The bacterial DNA-binding protein HU poses a mixed chemical problem. At this site, aromatic and aliphatic side chains lie among lysines, arginines and exposed backbone, so a binder has to cover a greasy surface while accommodating the polar groups around it.

Target sequence: MPVGKAELEQQVADDANLNKAQAKKAVDAVFRCITDTLRSGEKVNITGFGSFGVTETAARQGRNPRTNEPLNIPAGKRPSFKAGSQLKSAVGAAGNKA

Starting minibinder: MSIAILILSFLISLLREELETQNFSDSMRRLIERLIRYIERVIARARREGDSAVRDQLIDYIEKGMNLYLSIMMFGAEAEFDPEYDFGDFDDQ

Folding the sequences together gives this model.
Amino acid sequence: MPVGKAELEQQVADDANLNKAQAKKAVDAVFRCITDTLRSGEKVNITGFGSFGVTETAARQGRNPRTNEPLNIPAGKRPSFKAGSQLKSAVGAAGNKA
Amino acid sequence: MSIAILILSFLISLLREELETQNFSDSMRRLIERLIRYIERVIARARREGDSAVRDQLIDYIEKGMNLYLSIMMFGAEAEFDPEYDFGDFDDQ
């Protein structure tokens, strides 16, 4: 079954012995903590799942591929998630866990 | 249940929530909606043909969806994306 954000929050609540409001705060806090760490230029590695980093980009010109309008793209920072080998191995594997 | 479909469905849910709550520019809104549509197409192909047939695409869109969501978390409605840089070979015309 697909898992939406609210369903994940309920599973966290059940598994971590939290109520739903606490679980929502915990899930939101995970992503907030990751983004705050990325803003500082530091990486986050979650063994078995993947790594979050920041790539600094130079100013450049590009184009909107739909409109073909030119864009000036300023220098900046952008987040980068790379799937880890265990996650990649799980994608496309035969058989599913119940 | 495919782990990739589970992650991608979670990312779609997050991105749709942001579309409802943030005041994105028209171009950013269209970009998010397009990414959602492409993720949905890859999920549909995975269900039809099996995850292994689209394994690289599933991994690629997990990374692209996560990157977009993190950019929204870091910069809010002011997030800037370059479709050419961020999505690469992102669609037929």

All structures and effects on binding described here are computed by a predictive model, and none is measured.

In the starting design, binder helix 1 lies against HU's Lys5, Leu8, Phe31 and Val91, while helix 3 runs past HU's Val91, Phe81, Phe52 and Pro79. Mutations are always in the binder, and each variant is made from the best design so far.

## Variant 1: L70V, M74D

In helix 3, Leu70 touches HU's Phe52 and Pro79, and Met74 touches HU's Thr35, Leu38, Arg39 and Pro79. What do valine and aspartate do here?

Prediction: The pair is strongly deleterious, and no reliable bound arrangement emerges. Shortening one nonpolar side chain and charging another probably spoils the packing.

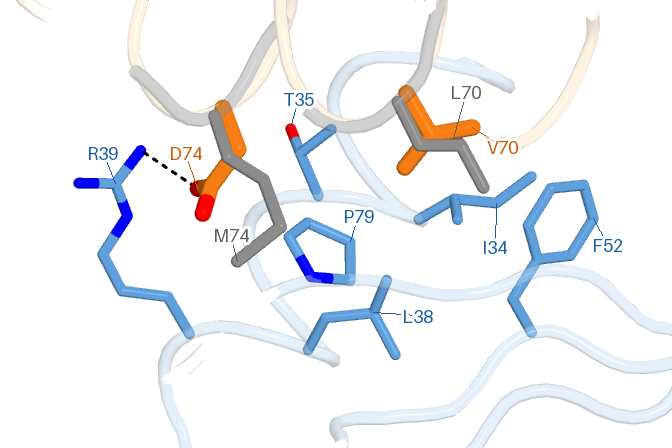
L70V and M74D near HU's Leu38, Arg39, Phe52 and Pro79, with old side chains gray, new ones orange and target residues blue. Throughout, dashed lines are the polar contacts of just the one model drawn; the discussion ignores those that don't recur across predictions.

## Variant 2: L6Y, S27D

Neither Leu6 in helix 1 nor Ser27 in helix 2 keeps contact with HU. Does replacing them matter?

Prediction: The modelled interaction gets stronger, and both mutations are kept. Tyr6 reaches HU's Val3 and Leu8 and hydrogen-bonds to its Gln11, while binder Met1 and Ser13 also gain contacts. Asp27 finds no lasting partner, so the longer, hydroxyl-tipped tyrosine is the likelier contributor.

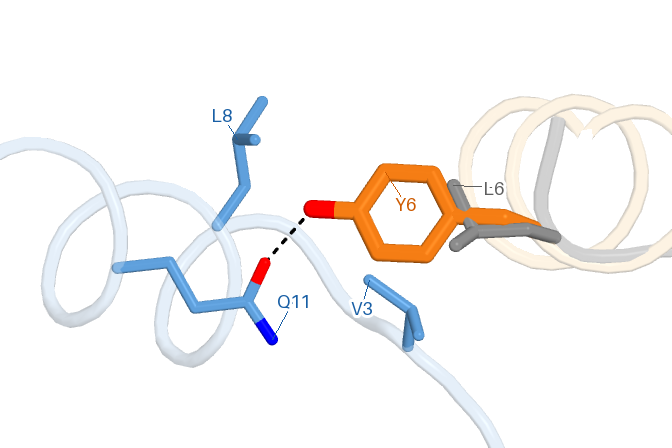
L6Y beside HU's Val3, Leu8 and Gln11.

## Variant 3: L58W, E63W

In helix 3, Leu58 rests on HU's Val91. Glu63 lies along HU's Phe81, Lys82 and Ala83, hydrogen-bonding to the Ala83 backbone. How do two tryptophans fare?

Prediction: They are very harmful, leaving the binder's placement uncertain. The bulky rings may not fit, and the glutamate's hydrogen bond is presumably lost.

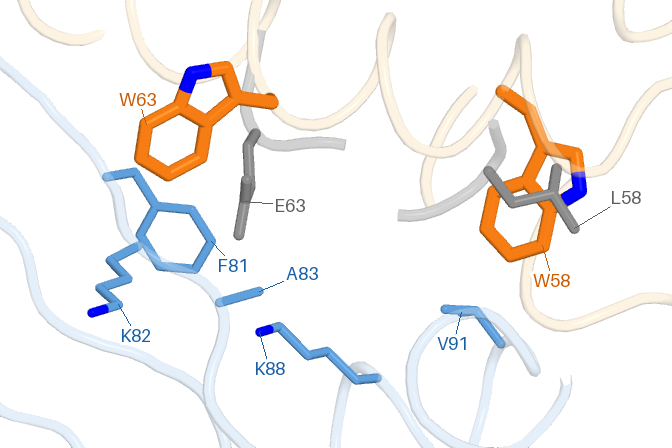
L58W and E63W with HU's Phe81, Lys82, Ala83 and Val91.

## Variant 4: S52A, D86N

Ser52 in helix 3 grazes HU's Gly92 and Asn96, and loop residue Asp86 forms a salt bridge with HU's Arg78. What follows from removing a hydroxyl and a charge?

Prediction: The change is neutral and is not kept. Ala52 remains peripheral, while Asn86 and its neighbor Tyr85 lose touch with HU's Arg78. That salt bridge appears to contribute little.

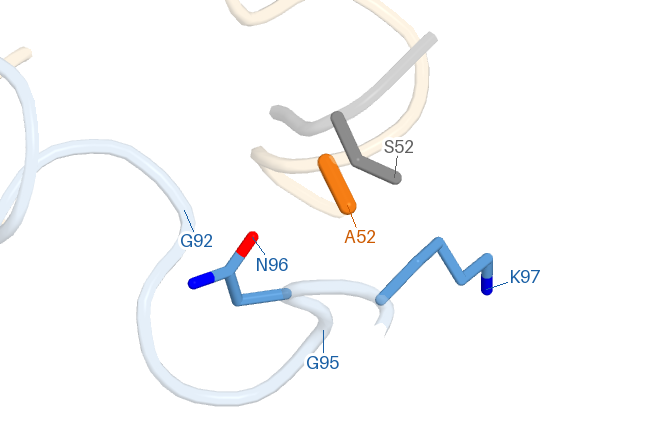
S52A near HU's Gly92, Gly95 and Asn96.

## Variant 5: L58I, I59K

Leu58 and Ile59 in helix 3 both touch HU's Val91, and Ile59 also meets its Lys88. What is the effect of a leucine isomer and a lysine?

Prediction: The modelled interaction gets much weaker, with no dependable complex to inspect. Lys59 may be repelled by HU's Lys88, and the branching of Ile58 may also fit poorly.

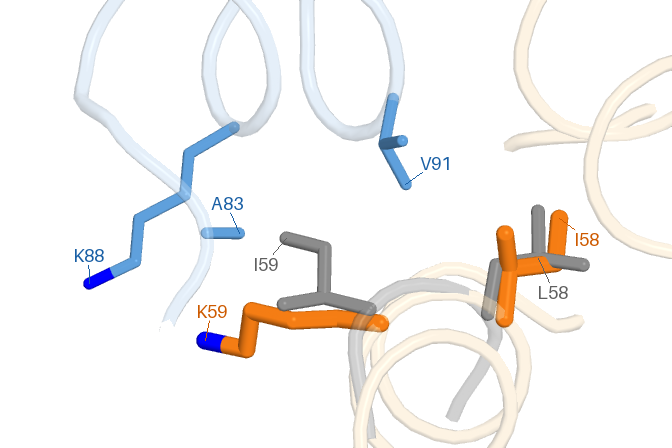
L58I and I59K near HU's Ala83, Lys88 and Val91.

## Variant 6: L70F, E80F

Leu70 sits against HU's Phe52 and Pro79, whereas loop residue Glu80 has no regular partner. What if both become phenylalanine?

Prediction: This is beneficial, and both mutations carry forward. Phe70 keeps the old contacts and adds HU's Phe31, Ile34 and Leu38, while Phe80 only brushes HU's Ile73 and Arg78. Fuller occupation of the hydrophobic pocket by Phe70 is the likely reason, though it is not tested alone.

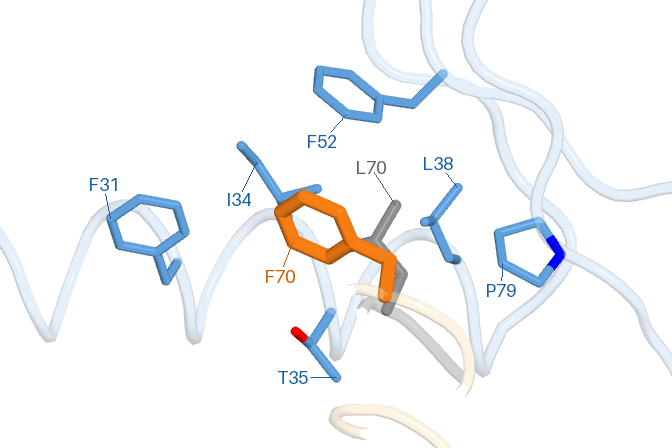
L70F among HU's Phe31, Ile34, Leu38, Phe52 and Pro79.

## Variant 7: Q22R, S71D

Loop residue Gln22 makes no consistent contact, and Ser71 in helix 3 touches HU's Pro79. Do new charges make a difference?

Prediction: They are harmless but bring no gain, and are left behind. Arg22 stays unengaged, while Asp71 retains the proline contact and pairs with HU's Arg78. The cost of shedding water may cancel this salt bridge's attraction.

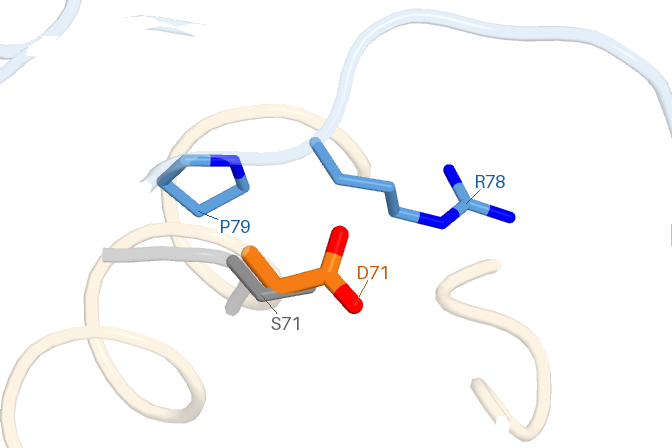
S71D beside HU's Arg78 and Pro79.

## Variant 8: I59F, F70L, M74K

Along helix 3, Ile59 meets HU's Lys88 and Val91, Phe70 fills the pocket, and Met74 touches HU's Leu38, Arg39 and Pro79. How does changing all three turn out?

Prediction: The combination is highly deleterious. Phe59 adds HU's Ala83 and Leu87, but binder Ile3 loses HU's Ala90 and Val91. Leu70 reaches only HU's Phe52 and Pro79, and Lys74 only its Arg39. The lost nonpolar packing probably outweighs the gain.

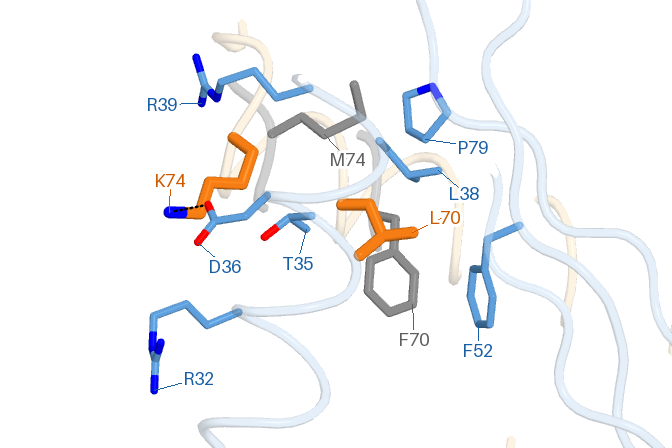
F70L and M74K with HU's Leu38, Arg39, Phe52 and Pro79.

## Variant 9: L58I, E63L

Leu58 contacts HU's Val91, while Glu63 lies against HU's Phe81 and Lys82 and bonds to its Ala83 backbone. What happens with isoleucine and leucine?

Prediction: The pair is very harmful, and the model cannot place the binder with confidence. A leucine side chain cannot make the glutamate's hydrogen bond, but L58I, shared with variant 5, could also be responsible.

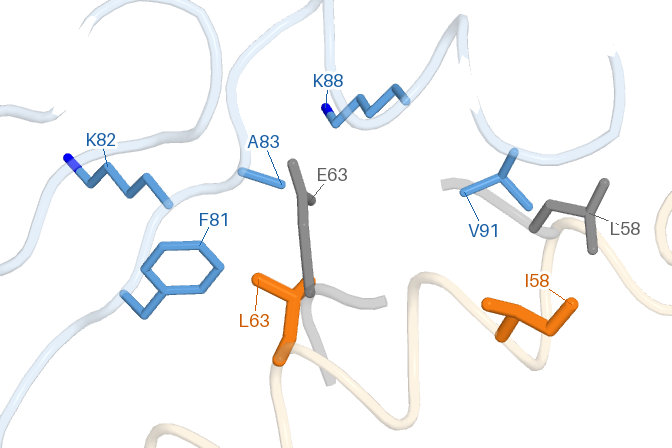
L58I and E63L near HU's Phe81, Lys82, Ala83 and Val91.

## Variant 10: F10I, N67Q, D82N

Phe10 in helix 1 covers HU's Gly4, Lys5, Leu8 and Phe31. Asn67 in helix 3 hydrogen-bonds to HU's Phe81 backbone, and loop residue Asp82 pairs with HU's Arg60. Where do these three mutations lead?

Prediction: The modelled interaction gets stronger, making this the best design so far. Ile10 nestles against HU's Val3 and Leu8, preserving a backbone hydrogen bond to that valine. Gln67 bonds to HU's Pro79 backbone instead, and Asn82 gives up the salt bridge. The helices may seat better, but no single mutation can be credited.

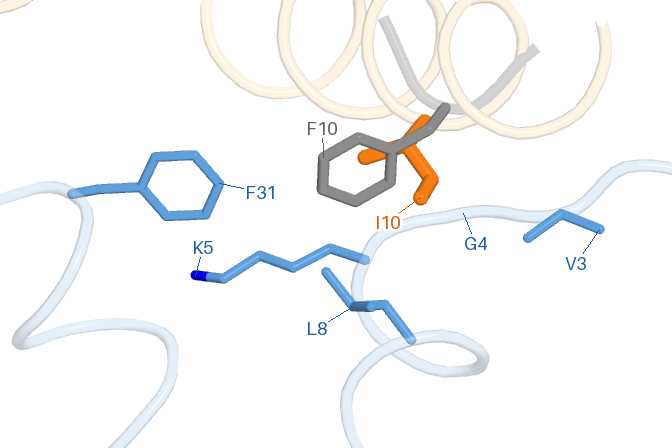
F10I with HU's Val3, Lys5, Leu8 and Phe31.

## Variant 11: Y6L, R55A

Tyr6 touches HU's Val3 and hydrogen-bonds to its Gln11. Arg55 in helix 3 bonds to the backbone of HU's Lys88 and Val91. How do smaller, nonpolar residues compare?

Prediction: They are deleterious. Leu6 still meets HU's Val3, and Ala55 touches HU's Val91, Gly92 and Ala93. Neither side chain can form hydrogen bonds, which plausibly explains the decline.

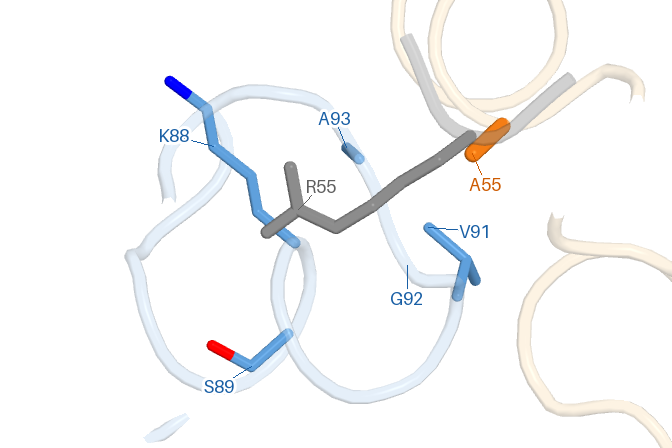
R55A near HU's Lys88, Val91, Gly92 and Ala93.

## Variant 12: R55A, F70L

Arg55 holds HU's backbone at Lys88 and Val91, and Phe70 contacts HU's Phe31, Ile34, Phe52 and Pro79. What does trimming both do?

Prediction: The modelled interaction weakens. Ala55 lacks the hydrogen bonds, and Leu70 picks up HU's Leu38 but loses its Phe31 and Ile34. Either loss, or both, could account for the result.

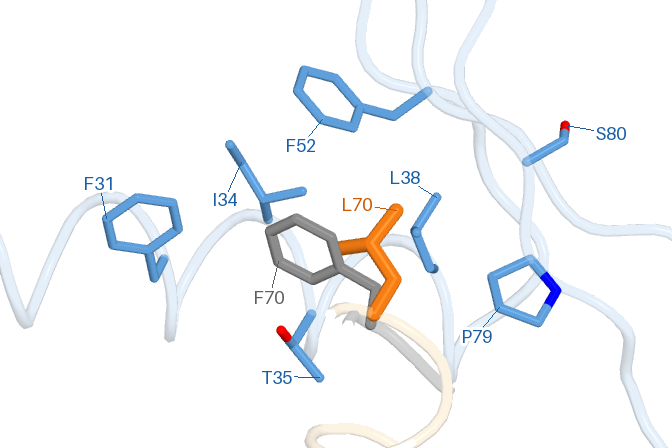
F70L among HU's Phe31, Ile34, Leu38, Phe52 and Pro79.

## Variant 13: M1P, I10F, F81E

Terminal Met1 touches HU's Val3, and Ile10 touches HU's Val3 and Leu8. The binder's own Phe81, in a loop, has no stable contact. What comes of replacing them?

Prediction: The set is harmful. Pro1 and Glu81 do not engage HU. Phe10 regains its earlier partners, including HU's Phe31, which binder Tyr69 now loses. Reduced packing around HU's Val3 is one possible cause.

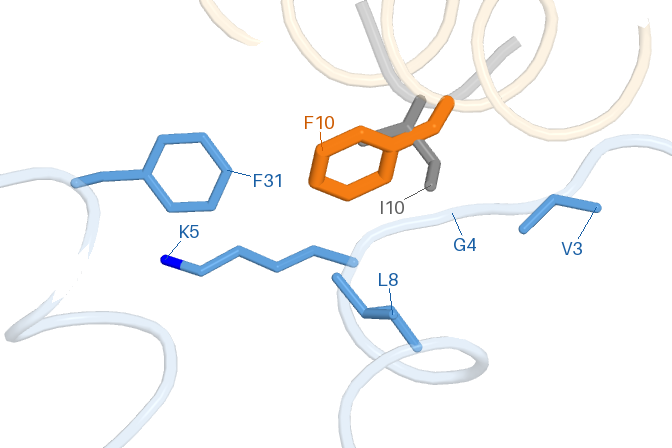
I10F beside HU's Val3, Lys5, Leu8 and Phe31.

## Variant 14: Y6L, I10F

Tyr6 hydrogen-bonds to HU's Gln11, and Ile10 meets HU's Val3 through both side chain and backbone. What if both revert to their starting residues?

Prediction: Reverting is deleterious. Leu6 touches HU's Val3 and Leu8, while Phe10 lies against HU's Lys5, Leu8, Val27 and Phe31. Both positions lose their hydrogen bonds, and the new packing apparently does not compensate.

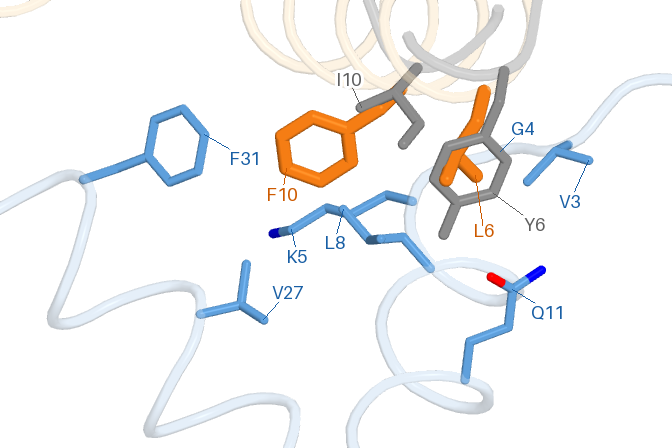
Y6L and I10F with HU's Val3, Leu8, Gln11 and Phe31.

## Variant 15: D27N, E63Y

Asp27 in helix 2 by now hydrogen-bonds to HU's Asn64, and Glu63 still bonds to HU's Ala83 backbone. How do asparagine and tyrosine perform?

Prediction: The modelled interaction gets weaker. Asn27 loses its partner, and Tyr63 merely skims HU's Phe81. Losing the backbone bond may matter, although the change at position 27 could contribute too.

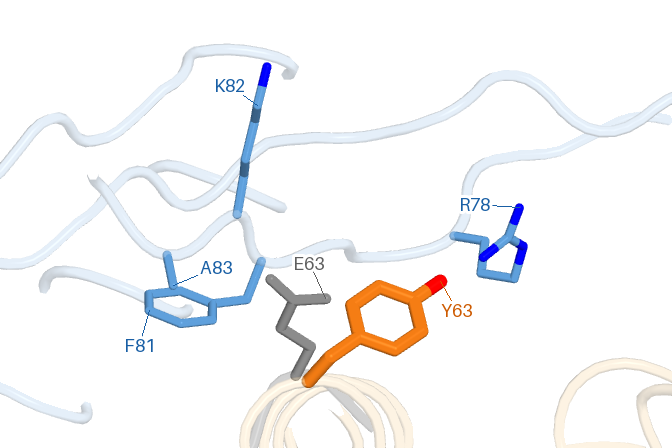
E63Y near HU's Phe81, Lys82 and Ala83.

## Variant 16: I7L, E84P

Ile7 in helix 1 lies against HU's Phe49 and Leu87, while loop residue Glu84 has no persistent partner. What changes with leucine and proline?

Prediction: The pair is neutral and is not adopted. Leu7 meets the same residues and Pro84 stays unengaged, suggesting that either aliphatic shape suits position 7.

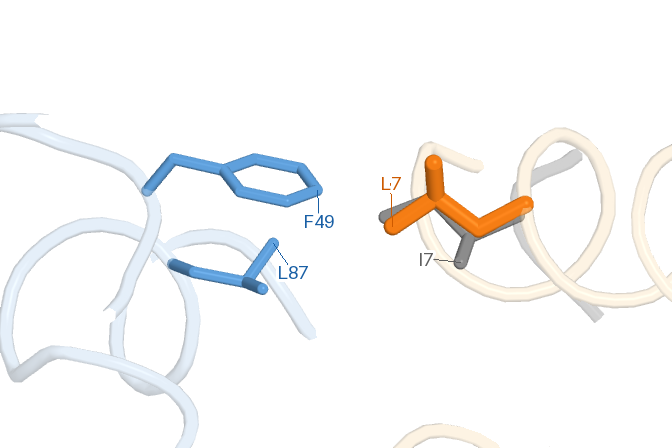
I7L beside HU's Phe49 and Leu87.

## Variant 17: E63D, Q67T

Glu63 touches HU's Phe81 and Lys82 and bonds to its Ala83 backbone, while Gln67 bonds to HU's Pro79 backbone. What do shorter polar side chains bring?

Prediction: They are harmful. Asp63 keeps the hydrogen bond but loses contact with HU's Phe81, whose backbone Thr67 now bonds to. Binder Met66 and Tyr69 also lose aromatic partners. Side-chain reach may therefore matter alongside hydrogen bonding.

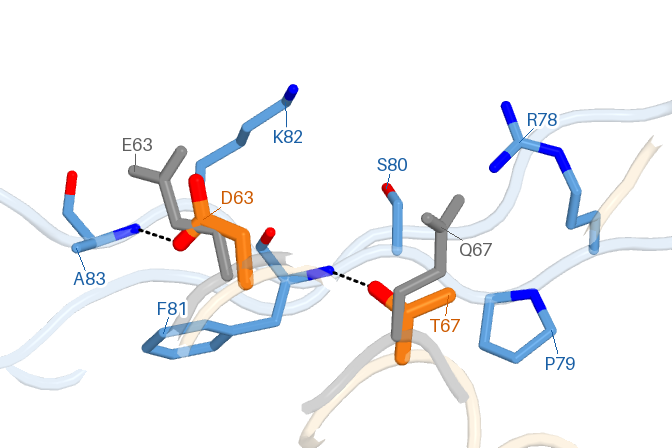
E63D and Q67T along HU's Pro79, Ser80, Phe81, Lys82 and Ala83.

## What HU asks of a binder

The overall best is variant 10, whose predicted interaction is confidently modelled and much stronger than the starting design's. It carries L6Y, F10I, S27D, N67Q, L70F, E80F and D82N.

Final sequence: MSIAIYILSILISLLREELETQNFSDDMRRLIERLIRYIERVIARARREGDSAVRDQLIDYIEKGMQLYFSIMMFGAEAFFNPEYDFGDFDDQ

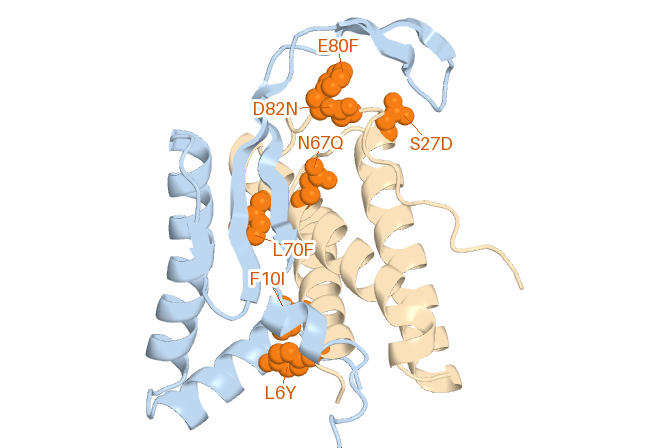
The final complex, with HU pale blue, the binder pale orange and side chains that differ from the start shown as orange spheres.

Because mutations always come in groups, the preference at any one position is an inference. The predictions favor a hydrophobic face on helix 3: an aromatic Phe70 among HU's Phe31, Ile34, Phe52 and Pro79, an uncharged Met74 beside it, and aliphatic Leu58 and Ile59 on HU's Val91. On helix 1 they favor Ile10 against HU's Val3 and Leu8, Tyr6 bonding to HU's Gln11, and isoleucine or leucine at position 7.

They also favor long polar side chains that reach HU's backbone, namely Arg55, Glu63 and Gln67, whereas salt bridges to HU's Arg78 seem to matter little. They argue against placing charge at binder positions 59 or 74, shrinking Phe70 or Arg55, and replacing Leu58 or Glu63, even with close chemical relatives.